The target is a bacterial transglutaminase domain-containing protein.

Target sequence: MRGVPHRQLPGLAVLATALALGAGCATSPAPRPSLAETPLRYFETPRTDDPWSPQIASWQARERALPDVELLRPAEAVSNPPAGAAERRSVRGEPRGDLRSDYFAFRADRKRSLARELAAWIQATSKQHYIPDGPVDHWATLAETLARNGDDCDGLELLTYHTLRDLGFREEEVYRAIVFRPSDRQHHMVTLWFEDRNDPWVIDPTGAMTQGMPRLSEVPGWVPLKVFSETEEFTVRGQSLESLIAGRTPAR

Starting minibinder sequence: MKKKKTKLEKFYQAMRKFLRSIFEDADEAFDRELERMAREDKDDDDLLELLEELRRWRREFMRRLAEIDEAREEQLERLIEEEEEENE

The predicted pose of the binder on its target:
């Protein structure tokens, strides 16, 4: 019973089918990327009747009930690495800014490496800590997820989100996101890192949407709906997006 | 009552230590290169000032990371104690 047992846990596969892959994935002529060239707008104000807003607000309130960590989070201490000092000096004359540019390029490369290592770790371990949903679909806090030795995809994504934030990734660049697959109308939660505000990196703890850490534009079949943090909530908009979300099936 | 860490908590803590060590090693290597360049060009006061600023920022950043780890450990300990107390 030891060592190699977990590949035979059908329950995990069943729960992963909340992301059902089999339905209608044959040759659907669903909208191809070539049909919509308009970029997505990730940070738009939610509608007052947004169906996700009550659950997002509930999670935000419970997560903030432990404020000690949020007050300590490096984003406050490192929201401004001494770029001010470095920039003020570069304006004054001969550019020793090659060193400043090299330093910040080095840090950006290291941040990508850190995020990729995190993605690898969480994706390798998530099946071993996946807990089938209990009595209610409950969006856990970080503390609850750790105490319960796992959670569904929502809680496992939460480890990713908090680790990036605690390691000093900027609060305006790292978000939780609800993503949607129109072909079978499944929802999933992932972490987005907006190093590029228009095309974020994706970390999916379960690997159901993607493995590794690709750009969102590289992942077919899924569209983002919501982007949120402990303090902010946004809705993703796009010219073609509303039609995909509505599930406009010609099968009348 | 003895605190028990779950396997996921142990994984989480190990993961954060590993990622932090990668960050620290790379940042120290960059800092040594800055120091080497500053010694080779002793007349560049702007470079020395930049090096001092970056070192000060790094120390503060690492201090805050350690404080966060302690605070999260305390939060988890309180949650576990509350749950055990309810089960008595």

All structures and binding effects described here are inferred by computation rather than observed.

We begin with A26→S in the binder's first helix, which is predicted to be very harmful. Alanine rests against target R110, whereas the serine candidate has no reliable placement on the target. A small polar side chain may suit this spot poorly, though one lost contact hardly explains so large an effect.

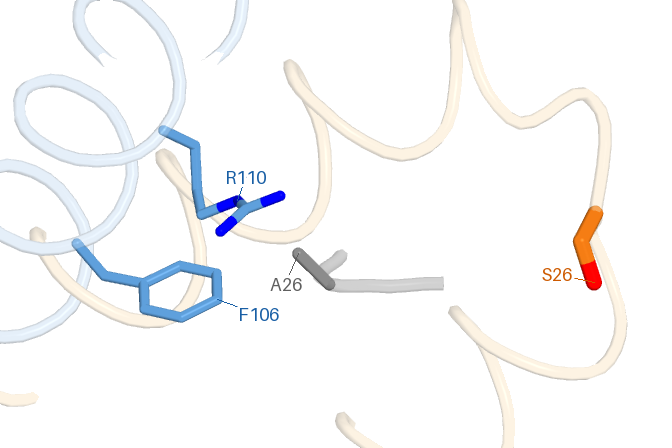
A26→S near target F106 and R110, with the old side chain in gray, the new one in orange and target residues in blue. Only one of the repeated predictions is pictured each time, with dashes for its possible hydrogen bonds; some don't hold up in repeat predictions, and the text doesn't count them.

Next come F30→L and F61→L, one in each binder helix. Predicted binding is greatly reduced. In the parent, our best design so far, F30 lies against target Y103 and F106, and F61 against target P74, V78 and L167. Leucine is still hydrophobic but lacks the broad ring. The candidate's position is uncertain, and we cannot assign the loss to either edit.

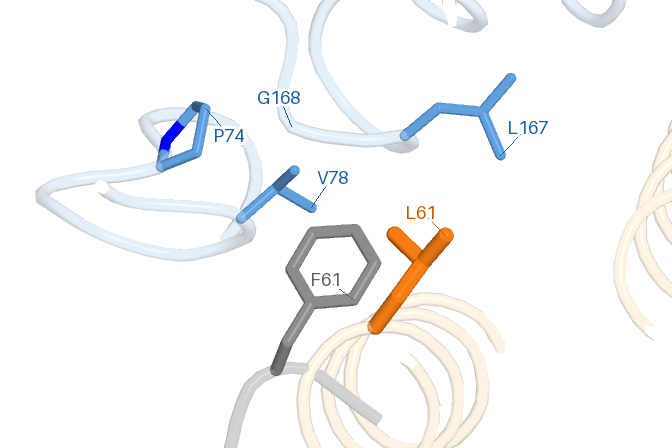
F61→L near target P74, V78 and L167.

The candidate with W57→K and Q75→K, both in the second helix, is predicted to bind more weakly. The parent's W57 touches target V78 and R107, and its Q75 touches target L66. Lysines might be unwelcome beside an arginine and nonpolar side chains, but no dependable arrangement emerges, and the two effects cannot be separated.

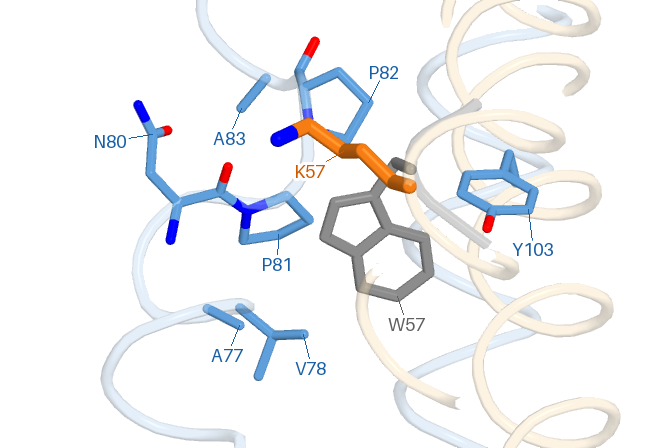
W57→K near target V78 and Y103.

Back in the first helix, Y12→M is predicted to destabilize the complex substantially. The tyrosine sits against three target leucines, L142, L146 and L159. With methionine, the binder has no well-defined placement. Perhaps this patch needs the shape of a rigid ring as well as hydrophobicity.

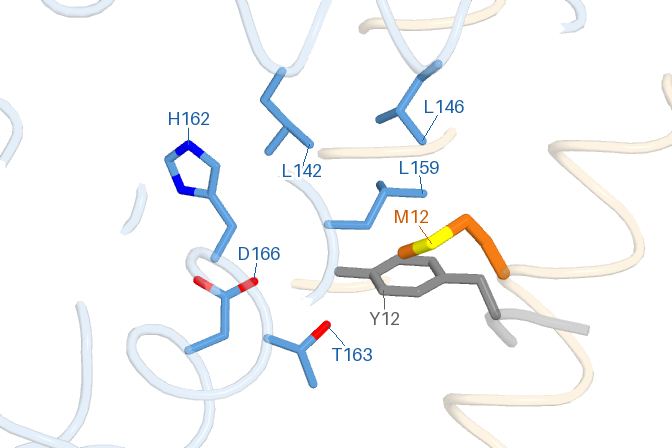
Y12→M near target L142, L146 and L159.

One helical turn along, R16→Q is predicted to be helpful. Arginine forms a salt bridge with target D166; glutamine gives that up and hydrogen-bonds to target T163. Meanwhile, binder Y12 gains a hydrogen bond to D166. A shorter, neutral side chain may let these polar groups pair more comfortably. This candidate becomes the parent.

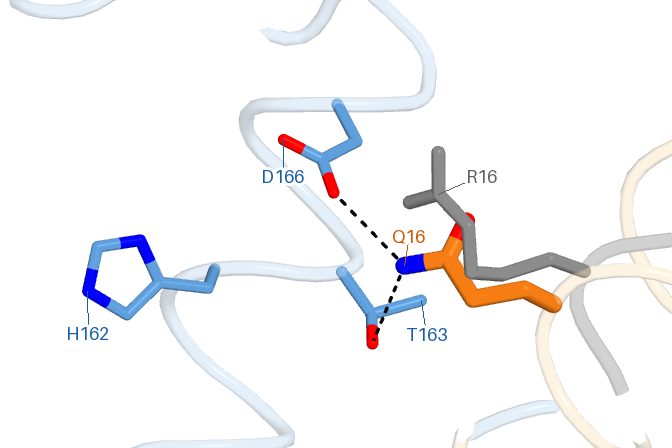
R16→Q near target H162, T163 and D166.

With R20→K, also in the first helix, predicted binding is sharply reduced. The arginine only grazes target L167, and lysine keeps its charge, yet the candidate cannot be placed with any certainty. The contacts do not explain this result.

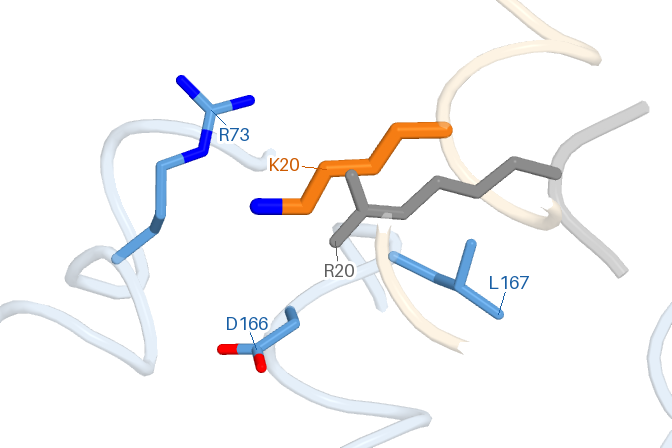
R20→K near target R73, D166 and L167.

Now take F11→K, near the start of that helix, which is predicted to stabilize the complex. Phenylalanine lies against target W121, I122, T125 and L159. Lysine instead hydrogen-bonds to target Q128 and H129, while binder L8 gains contact with H129 and L146, and binder K7 a backbone hydrogen bond to N149. These gains plausibly outweigh the lost aromatic packing and the loss of Y12's bond to D166. We carry K11 forward with Q16.

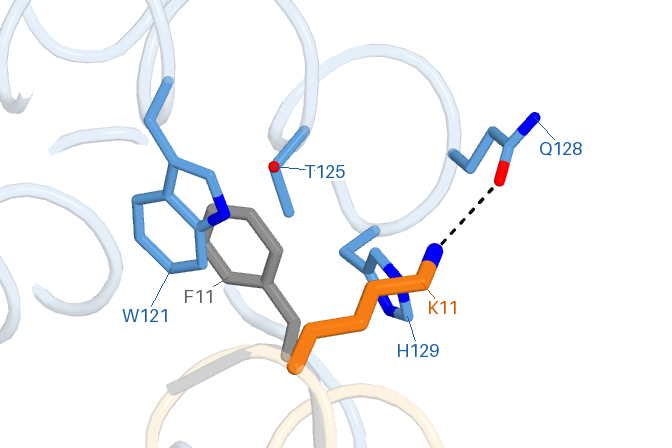
F11→K near target W121, T125, Q128 and H129.

Returning to binder position 26, A26→H is predicted to be harmless. In this parent, alanine touches target F106 and R110; histidine keeps both and reaches Y103, without a net gain. So there is room for a ring, and crowding is an unlikely explanation for the serine result. The parent keeps alanine.

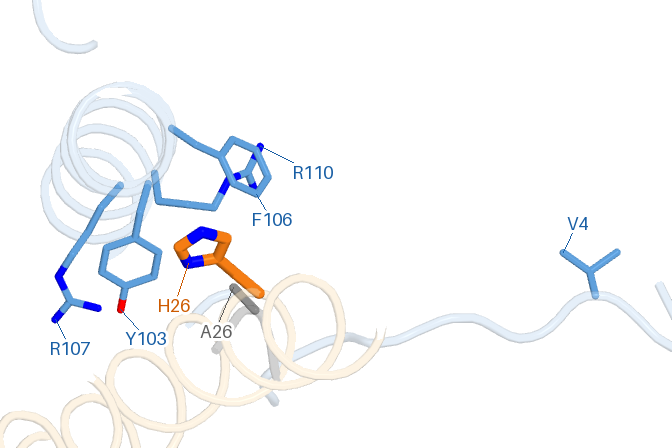
A26→H near target Y103, F106 and R110.

The I22→K candidate, edited a turn earlier, is predicted to bind more weakly. Isoleucine only brushes target R110 and L114, whereas lysine makes a salt bridge with target E117. Elsewhere, binder Q16 gains a hydrogen bond, but binder Y12 and W57 lose theirs to target T163 and the A75 backbone. The new charge pair apparently does not pay for the accompanying changes.

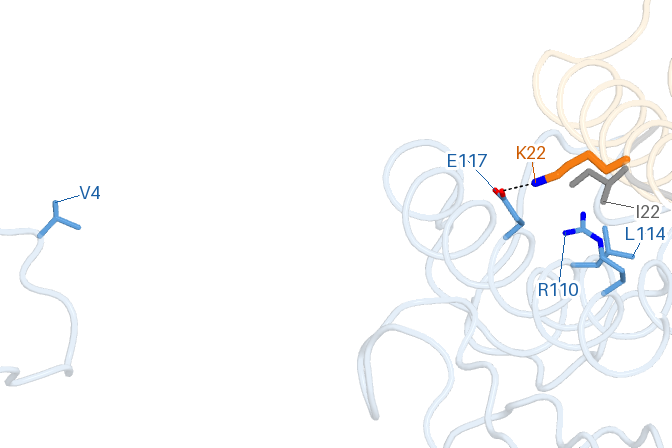
I22→K near target R110, L114 and E117.

Then we have D41→H in the binder's connecting loop and D69→N in its second helix. Predicted binding is improved. D41 is only marginally in contact with target R96, and histidine has no lasting partner. D69 has none either, but asparagine settles against target D166 and hydrogen-bonds to its backbone. The binder shifts, adding contacts from its Q16 to D166, L19 to E117 and L51 to L99, while losing some at Y12 and W57. Removing a negative charge near D166 could help, although neither edit is tested alone. Both enter the parent.

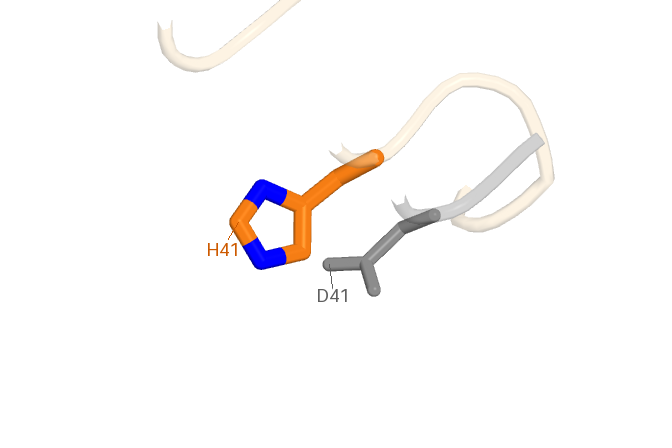
D41→H, with no target residue close enough to be drawn.

Together, L8→Q and L19→V in the first helix are predicted to be very harmful. L8 nestles among target H129, T145, L146, N149 and L159, with a backbone hydrogen bond to N149; glutamine retains only T145 and L146. The shorter valine keeps target L118 and L167 but loses L114 and E117. Binder K11 also loses its hydrogen bonds to Q128 and H129. Poorer filling of both sites is a likely cause, with each edit's share unknown.

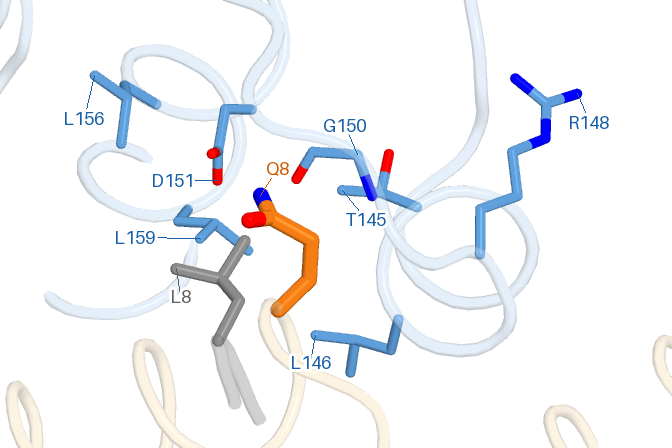
L8→Q near target T145, L146 and L159.

With F30→N, predicted binding is essentially unchanged. Asparagine touches the same target residues as phenylalanine, Y103 and F106, and binder L34 gains contact with Y103. The ring seems dispensable here. That casts suspicion on F61→L in the earlier pair, but the parent and the substitution both differ. We keep F30.

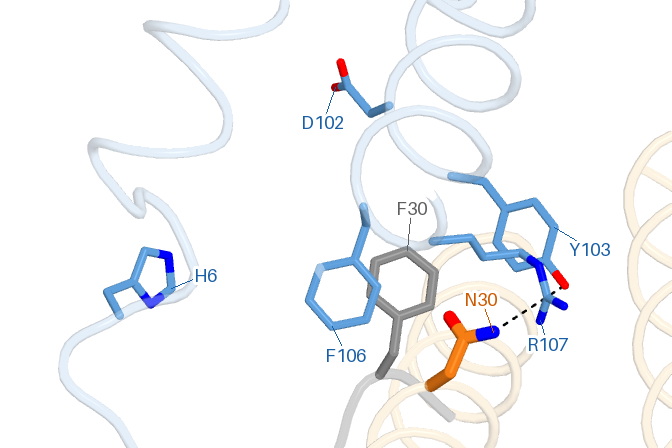
F30→N near target Y103 and F106.

Near the start of the second helix, D46→E is predicted to be harmless. Aspartate just skims target R96, while the longer glutamate reaches target S90 and hydrogen-bonds to its backbone. Such a bond may be too exposed to water to add much, and the parent stays as it is.

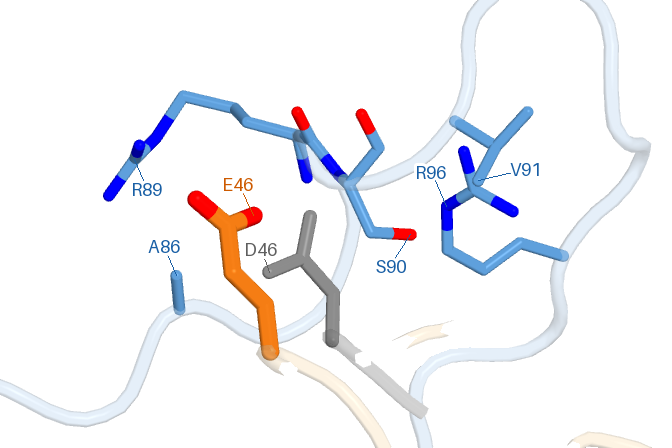
D46→E near target S90 and R96.

Combining Y12→I with D46→E is predicted to destabilize the complex severely. The parent's Y12 covers target L142, L146 and L159, and its D46 hardly meets R96; the candidate has no trustworthy placement. Since D46→E alone makes little difference in this parent, Y12→I is the likely cause. As with methionine, a hydrophobic side chain without the ring or hydroxyl seems insufficient.

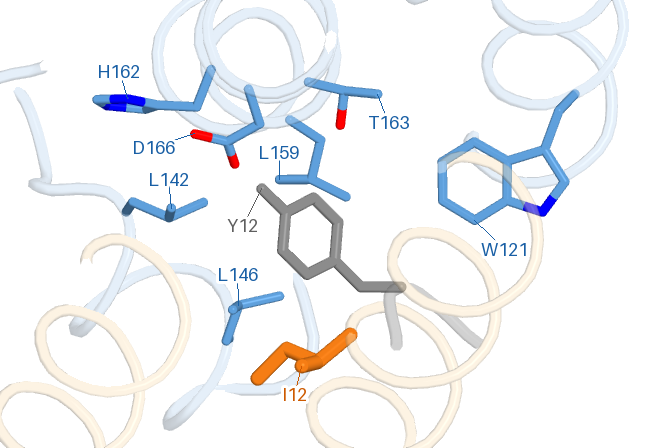
Y12→I near target L142, L146 and L159.

Toward the binder's C-terminus, E84→Y leaves predicted binding about unchanged. Tyrosine turns a glancing contact with target A147 into a fuller one, but covering an alanine at the rim probably buries little surface. The edit is not kept.

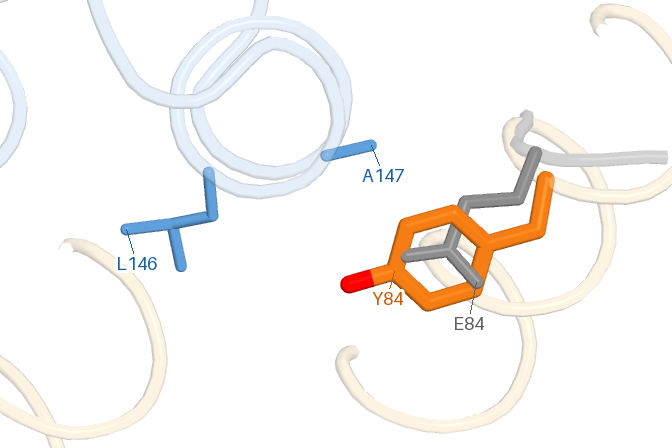
E84→Y near target L146 and A147.

In the second helix, L51→I is predicted to be harmless. Leucine leans on target L99, and isoleucine almost loses touch with it, suggesting that this contact contributes little. The parent keeps leucine.

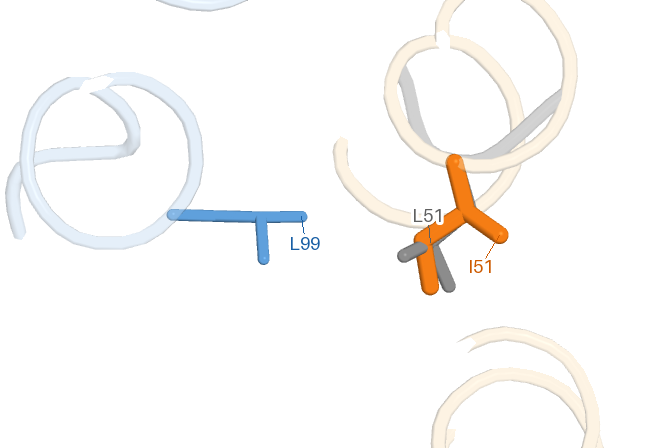
L51→I near target L99.

The best design overall therefore carries F11→K, R16→Q, D41→H and D69→N. It is predicted to bind much more tightly than the starting design, with a confidently modelled interface.

Final sequence: MKKKKTKLEKKYQAMQKFLRSIFEDADEAFDRELERMAREHKDDDDLLELLEELRRWRREFMRRLAEINEAREEQLERLIEEEEEENE

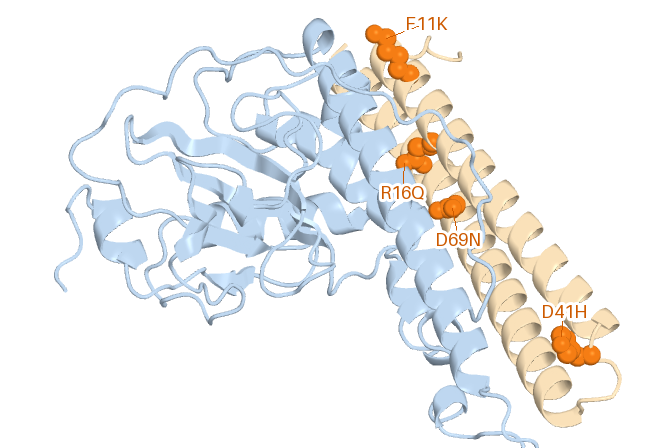
The final complex, with the target in pale blue, the binder in pale orange and side chains that differ from the start as orange spheres.

So what does this target want? The predictions favor a hydrophobic strip on the binder's first helix: tyrosine at 12 against target L142, L146 and L159, and leucines at 8 and 19, whose importance is shown only as a pair. Beside that strip they favor hydrogen bonding, with lysine at 11 for target Q128 and H129, and glutamine at 16 for T163 and D166. Asparagine at 69 also meets D166, though it shares its predicted benefit with histidine at 41.

On the second helix, the cautious choice is to keep W57, F61 and Q75, each changed only alongside another edit. Binder positions 30, 46, 51 and 84 tolerate the single substitutions tried, and 26 accepts histidine. The predictions argue against methionine or isoleucine at 12, serine at 26, and lysine at 20 or 22. Nor do they reward salt bridges for their own sake: here, predicted binding improves when one is removed and falls when another is added.